Designing a nanobody against a fungal ABM domain

The target is an ABM domain-containing protein from the Agaricales, an order of mushrooms. Its site combines a helical surface with residues near the N-terminus and a neighbouring loop and strand.

Target sequence: MGGFEDVPAQTKSGRVITVATLKINPGKEAYFEELITTTKNHALSDKEPGTFTYRTTRVLDKNGKPTGEYIIFEEYAGKAGFQEHAAQPPLQAIMAEKDVIASINLEFADEF

Starting nanobody, 112 residues: EVQLVESGGGLVQAGGSLRLSCVASGITIGSAFLAWYRQPPGNERDWVATILDDATHYADSVKGRFTVSRDNAKNTLYLQMNSLEPEDTATYYCWDFNRMIWGQGTLVTVSS

Predicted complex (target, then binder):
Amino acid sequence: MGGFEDVPAQTKSGRVITVATLKINPGKEAYFEELITTTKNHALSDKEPGTFTYRTTRVLDKNGKPTGEYIIFEEYAGKAGFQEHAAQPPLQAIMAEKDVIASINLEFADEF
Amino acid sequence: EVQLVESGGGLVQAGGSLRLSCVASGITIGSAFLAWYRQPPGNERDWVATILDDATHYADSVKGRFTVSRDNAKNTLYLQMNSLEPEDTATYYCWDFNRMIWGQGTLVTVSS
């Protein structure tokens, strides 16, 4: 299970792709979606020049129904871009919320 | 069992200084993604400062006055607070992002 400290120092592309998988506590999904949308808008703004991609997605079952799990696809200007994003107020606010996020897993990747 | 225990809070006059400590057990904090938060009386928890590896970030309200650091030999996270103002009055918590655990908090009261 990957976490924030596993961010790679370098990649061949010069960018760090992050795939964040989040499980949200039952009944908190709408609130989480509100919070992560604020984070997405901030991440894609001029305030975060080191964030190139921030796509918020709902995981679906075979019938196309949301499962309560989310995948966030992210792309940063190297380790420094990732670290700057992690420190931004909207993300910090989500992480401080009690009883919203049940678990987080981060995978780091390099595009080929 | 993973625990974070804060200490060093107390009553201090405006303009004074305090150093808070957060001692970790059950984990090694050397490269952990850690933060200080504070909860003013009657308010929500607010982000104060973050450390990941050697990268540090601060809320605008504390920049230049507060410094976050860690001592790996003592498995301890620190918050040096200088030029304290009455608005800094709060219970201060340390937070581990990957494990999603809080400490119990330490109260700082800044008198005018």

Every structure and outcome here is a computational estimate, and none has been measured. Residues are numbered sequentially along each chain, not by an antibody scheme. Each mutant is made from the best design so far and compared with it. Substituted positions always belong to the binder.

1. Binder F97, in CDR3, packs against target Q92 and M95. Does the F97R mutant hold on to the target more tightly? Prediction: seemingly not; its grip loosens greatly. No reliable bound structure emerges. A long, charged arginine probably suits the surface around a methionine poorly.

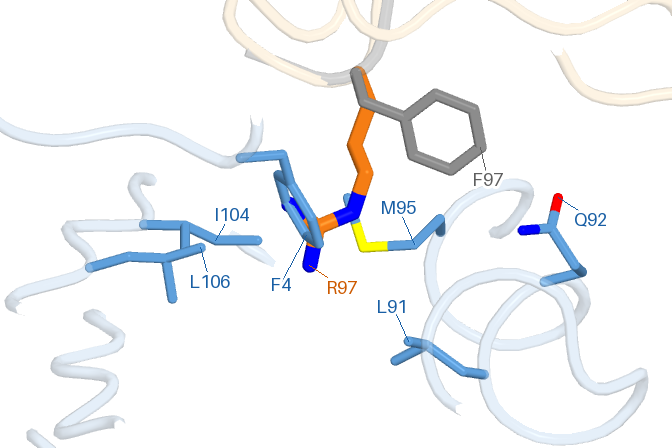
F97R overlaid on the earlier pose near target F4, Q92 and M95, with the old side chain gray, the new one orange and target residues blue. Each close-up shows one of several predicted models, with close polar atoms joined by dashes; a bond that most other predictions lack is treated as absent in the text.

2. F33 in CDR1 rests on target F4 and A86. N98 in CDR3 touches target G3 and hydrogen-bonds to E5 and the F4 backbone. Is F33L with N98R likely to strengthen binding? Prediction: no, it probably weakens it severely. The mutant cannot be placed confidently. Losing the ring, losing the compact polar side chain, or both could be responsible.

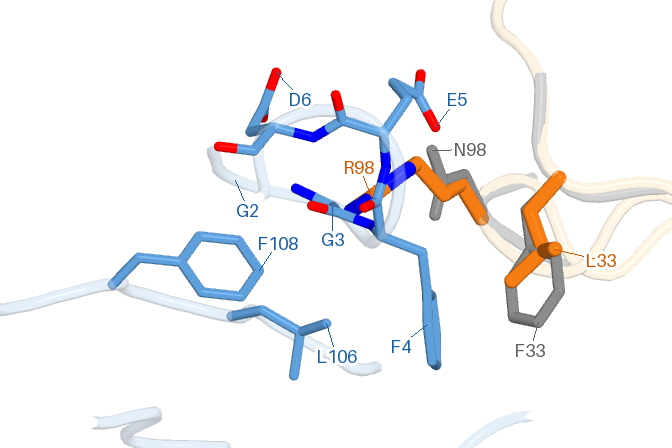
N98R and F33L overlaid on the earlier pose near target G3, F4 and E5.

3. Is F97Y, at the position lying against target Q92 and M95, bad news for binding? Prediction: no, neither good nor bad. Tyrosine keeps the packing and adds a hydrogen bond to Q92, while binder L52 loses touch with target E5. The uncharged ring seems tolerated, but F97 stays.

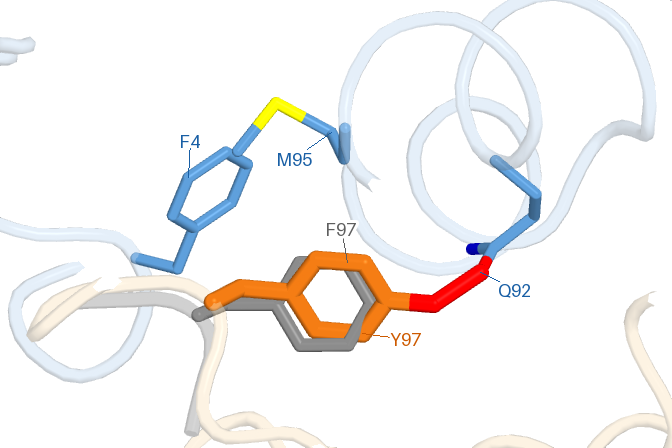
F97Y beside target F4, Q92 and M95.

4. L52 in CDR2 touches target E5, and M100 in CDR3 touches target I101. Does L52W with M100R help or hurt? Prediction: it helps greatly, and both are carried forward. W52 spreads across target F4, V7, F82 and Q83, a largely hydrophobic patch that plausibly rewards a broad ring. R100 packs on target M95 and I101 and hydrogen-bonds to the I101 backbone. Binder F33 gains a backbone hydrogen bond to target E5, although N98 loses its bond to E5 and binder D96 now sits near that like charge. The credit cannot be divided between the substitutions.

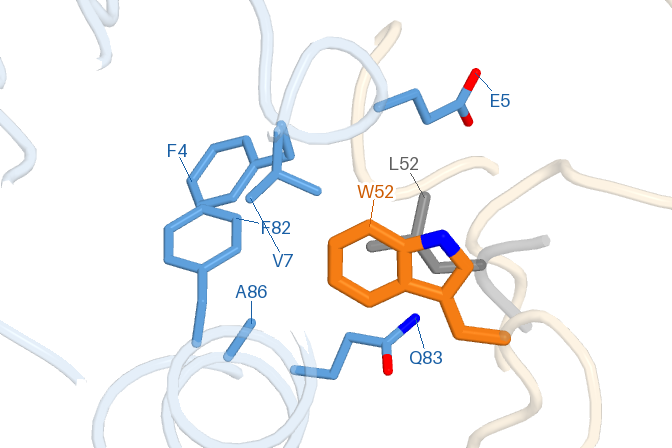
L52W among target F4, E5, V7, F82, Q83 and A86.

5. S31 in CDR1 grazes target E5, and T50 in CDR2 now only brushes target A87 and Q92. Does S31H with T50D make this a better binder? Prediction: no, a much worse one. No dependable pose is found. Aspartate may be costly to bury without a positive partner, though the histidine could also contribute.

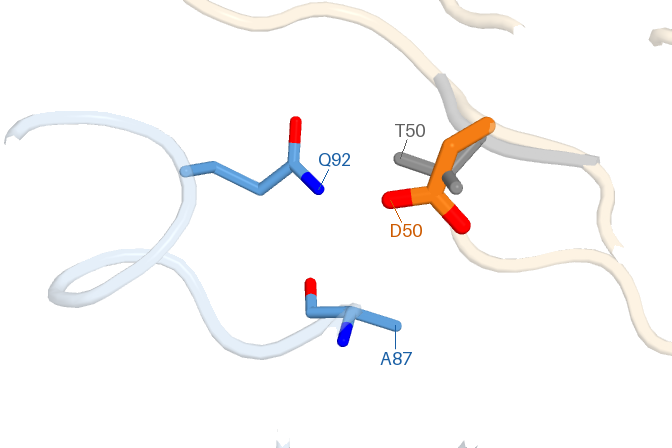
T50D overlaid on the earlier pose near target A87 and Q92.

6. S31 makes only glancing contact with target E5. Does the S31T mutant grip more tightly? Prediction: seemingly not; its grip stays similar. Threonine is just as marginal, so its extra methyl group probably finds nothing to pack against. S31 stays.

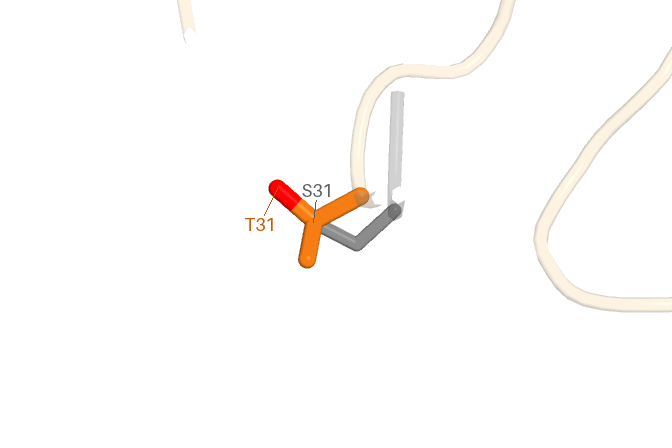
S31T, with no target residue close enough to be drawn.

7. S31 skirts target E5, while F97 now packs on target F4, L91, Q92 and M95. Is S31K with F97E likely to strengthen binding? Prediction: no, it probably weakens it. K31 forms no salt bridge with E5. E97 hydrogen-bonds to Q92 but gives up the hydrophobic packing, a likely cost even though binder N98 gains a bond to the target E5 backbone.

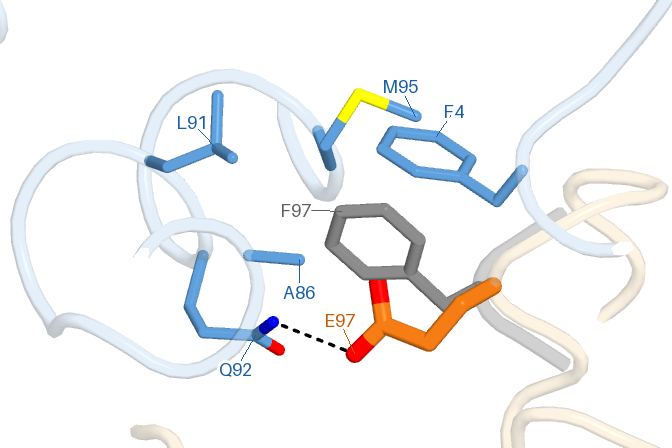
F97E near target F4, L91, Q92 and M95.

8. T50 lightly touches target A87 and Q92. D53 in CDR2 forms a salt bridge with target K79 and a hydrogen bond with Q83. Is T50D with D53F bad news for binding? Prediction: yes, very bad news. The complex cannot be modelled confidently. Phenylalanine can replace neither of the polar interactions, and T50D is again a suspect.

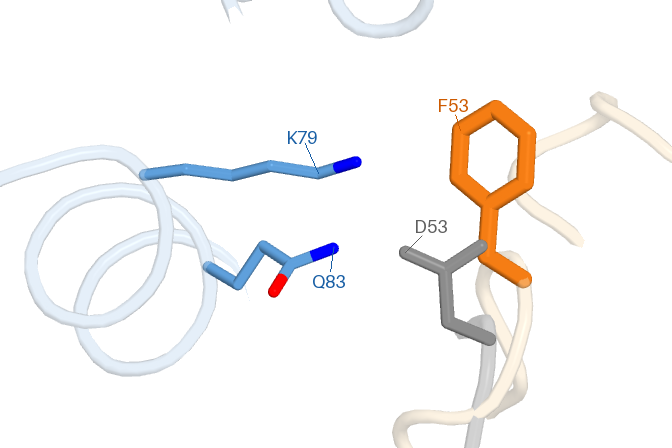
D53F beside target K79 and Q83.

9. A32 in CDR1 hardly reaches target E5, and F97 covers target F4, L91, Q92 and M95. Does A32R with F97K help or hurt? Prediction: it hurts badly. No convincing pose results. This fits a dislike of charge at position 97, although the much larger R32 may also interfere.

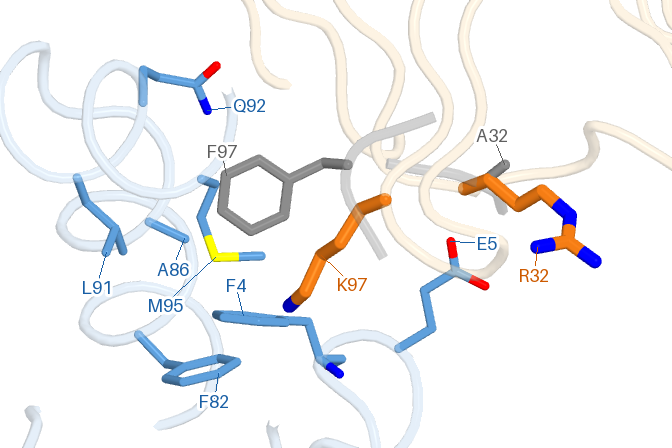
F97K and A32R overlaid on the earlier pose near target F4, E5, L91, Q92 and M95.

10. H57 in CDR2 packs on target E84 and A87 and hydrogen-bonds to E84, while F97 sits against target F4, L91, Q92 and M95. Does H57W with F97V make this a better binder? Prediction: yes, it does, and both are carried forward. W57 keeps the histidine's contacts and extends to target Q83. V97 retains only M95, and binder W47 loses its packing on target Q92. The wider ring on the helix may explain the gain, but neither substitution is tested alone. Position 97 apparently need not be aromatic.

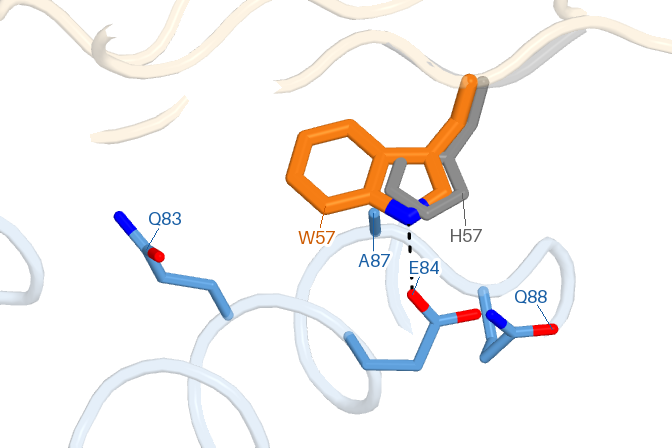
H57W beside target Q83, E84, A87 and Q88.

11. A32 is barely in contact with target E5. W57 lies on target Q83, E84 and A87, hydrogen-bonding to E84. Does the mutant with A32N and W57Y hold on more tightly? Prediction: seemingly not; its grip loosens sharply. N32 and binder W52 now pack on E5, and binder N98 on target F4, but Y57 loses the Q83 contact and the bond to E84. Those losses may matter, though the contacts do not fully explain so large a drop.

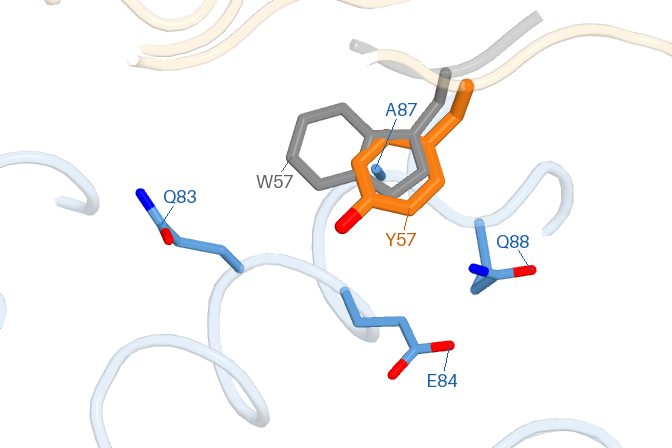
W57Y beside target Q83, E84, A87 and Q88.

12. S31 still only grazes target E5. Is S31T likely to strengthen binding in this newer design? Prediction: no, probably neutral. Threonine again stays at the margin of the interface and is not kept.

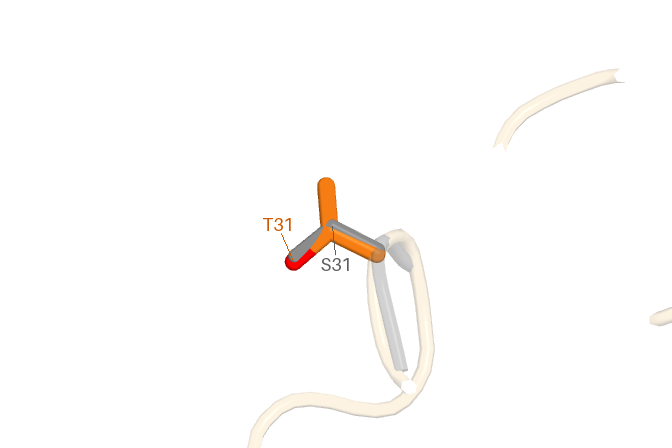
S31T, with no target residue near enough to appear.

13. D53 pairs with target K79 and Q83. N98 hydrogen-bonds to the target F4 backbone and packs on E5. Is D53S with N98Y bad news for binding? Prediction: yes, very bad news. S53 merely brushes Q83, and Y98 packs on target G3 and F4 without the hydrogen bond. Binder F33 also loses its backbone bond to E5, and W52 leaves target V7. The new packing probably cannot repay the lost polar interactions.

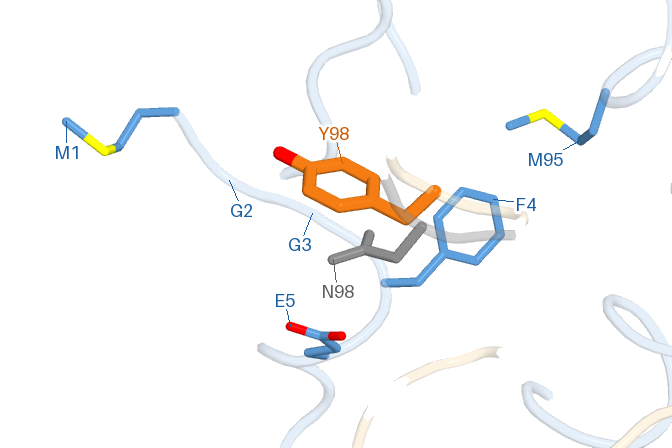
N98Y near target G3, F4, E5 and M95.

14. N98 bonds to the target F4 backbone and touches E5, while its CDR3 neighbour R99 forms a salt bridge with E5. Does N98R with R99Q help or hurt? Prediction: it hurts greatly. R98 takes over the salt bridge and packs on F4 but loses the backbone bond, and Q99 finds no lasting contact. Binder T50 and W52 gain contacts, yet F33 loses its bond to E5, and framework Y37 loses its contacts with target A96 and the Q92 backbone. Moving the charge seems to unsettle the wider interface.

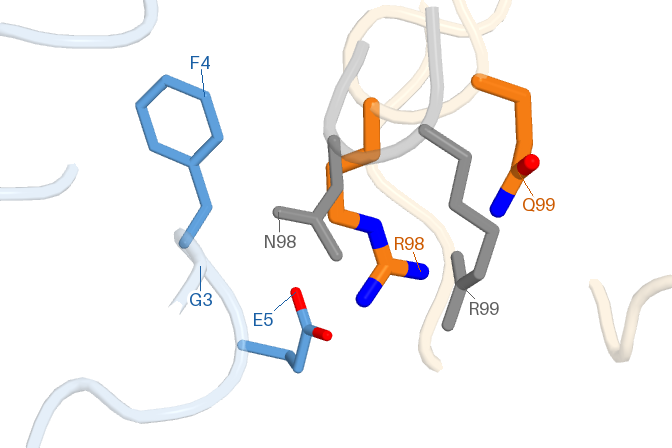
N98R and R99Q near target G3, F4 and E5.

15. W95 in CDR3 packs on target A96. Does W95F make this a better binder? Prediction: yes, it does, and it is carried forward. F95 packs on both target M95 and A96. Binder F33 gains packing on target E5, and W47 regains target Q92. The smaller ring may let the surfaces settle together more closely.

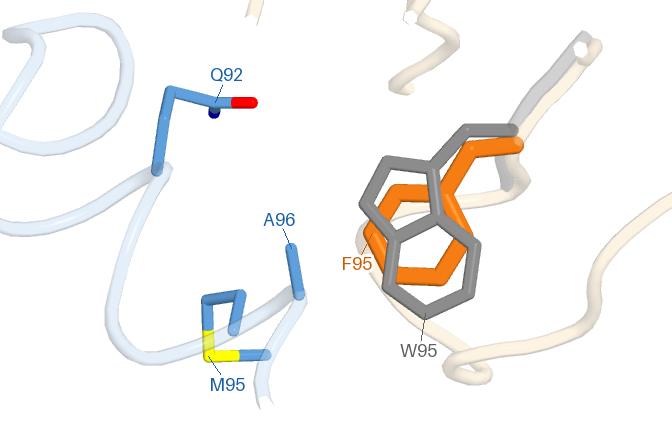
W95F beside target Q92, M95 and A96.

16. W52 covers target F4, V7, F82 and Q83, and D53 engages target K79 and Q83. Does the mutant with W52S and D53S hold on more tightly? Prediction: seemingly not; its grip becomes far looser. S52 only hydrogen-bonds to Q83, and S53 scarcely reaches K79 or Q83. Binder D54 picks up a salt bridge with K79, but that apparently cannot compensate when the hydrophobic patch also loses its ring.

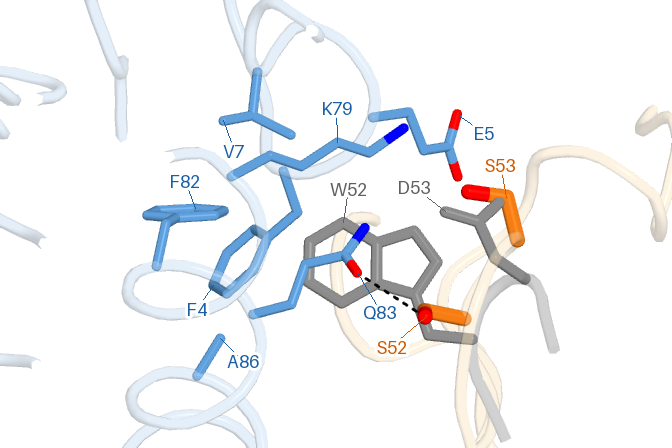
W52S and D53S near target F4, V7, K79, F82 and Q83.

17. F95 rests on target M95 and A96, and R99 pairs with target E5. Is F95L with R99S likely to strengthen binding? Prediction: no, it probably weakens it. L95 only skims M95, and S99 has no stable partner. Lost ring packing, the lost salt bridge, or both may outweigh the packing that binder Y37 and W52 gain.

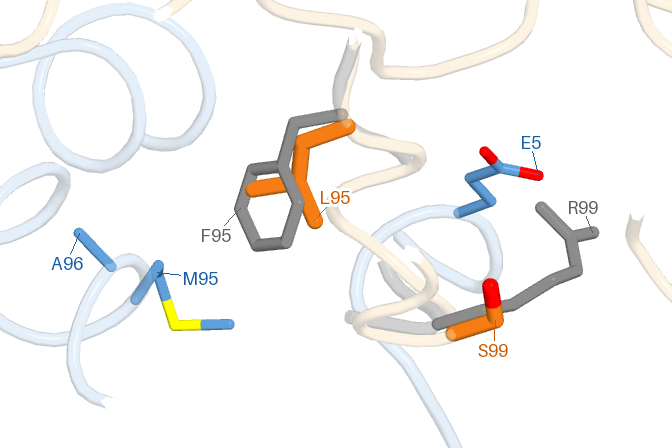
F95L and R99S near target E5, M95 and A96.

18. F33 packs on target F4, E5 and A86, and its backbone bonds to E5. R100 lies along target M95 and I101, bonding to the I101 backbone. Is F33N with R100K bad news for binding? Prediction: yes, very bad news. No trustworthy pose appears. Asparagine offers little hydrophobic surface, and lysine lacks arginine's broad hydrogen-bonding tip, so either may be to blame.

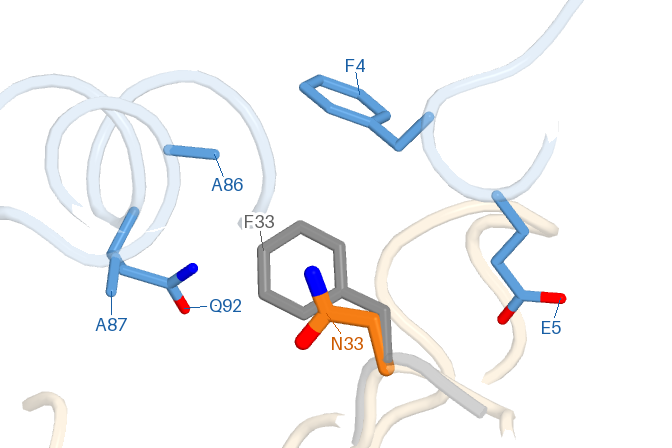
F33N overlaid on the earlier pose near target F4, E5 and A86.

19. D53 makes a salt bridge to target K79 and a hydrogen bond to Q83. Does D53T help or hurt? Prediction: it hurts. T53 loses both and just grazes Q83. This lone substitution supports the inference that the negative charge is useful here.

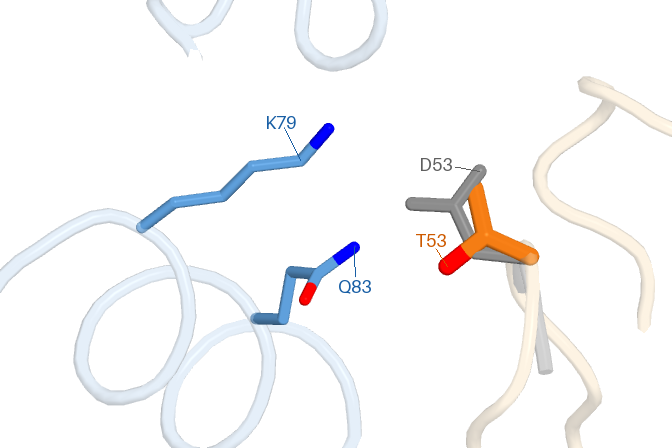
D53T beside target K79 and Q83.

The best design overall is mutant 15, carrying L52W, H57W, W95F, F97V and M100R. Its modelled interface is confident, and it is predicted to bind far better than the starting nanobody.

Final sequence: EVQLVESGGGLVQAGGSLRLSCVASGITIGSAFLAWYRQPPGNERDWVATIWDDATWYADSVKGRFTVSRDNAKNTLYLQMNSLEPEDTATYYCFDVNRRIWGQGTLVTVSS

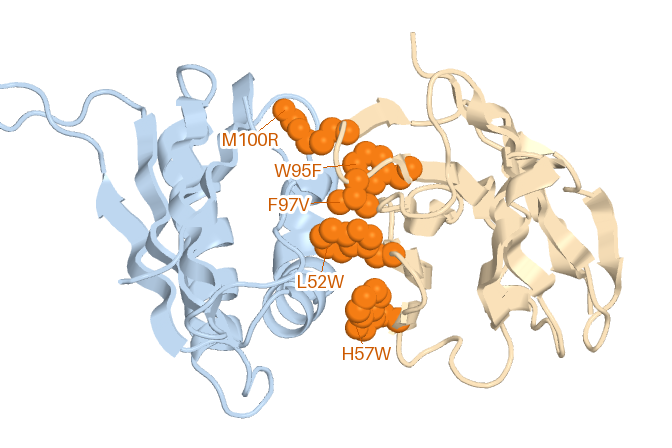
The final complex, with the target pale blue, the binder pale orange and side chains that differ from the start as orange spheres.

The predictions favor aromatic rings on the target's exposed packing surfaces: binder F33 on target F4 and A86, W52 on F4, V7 and F82, and W57 along Q83, E84 and A87. Size needs to match the site, since phenylalanine is preferred to tryptophan at binder position 95, against target M95 and A96. Framework Y37, W47 and W102 complete the contact around target P89, Q92 and A96, although they are never varied.

Around this packing, the predictions favor specific polar partners: acidic D53 for target K79 and Q83, compact N98 for the target F4 backbone, basic R99 for target E5, and long R100 for the target I101 backbone. Binder position 97 suits an uncharged, largely hydrophobic side chain beside target M95, while position 31 accepts serine or threonine equally.

The predictions argue against charge at binder position 97, aspartate at 50, bulky replacements at 98, loss of the acid at 53, and smaller side chains in place of the rings at 33, 52 and 57. Only F97R, D53T and W95F show a predicted gain or loss on their own, so the advice from paired substitutions is less certain.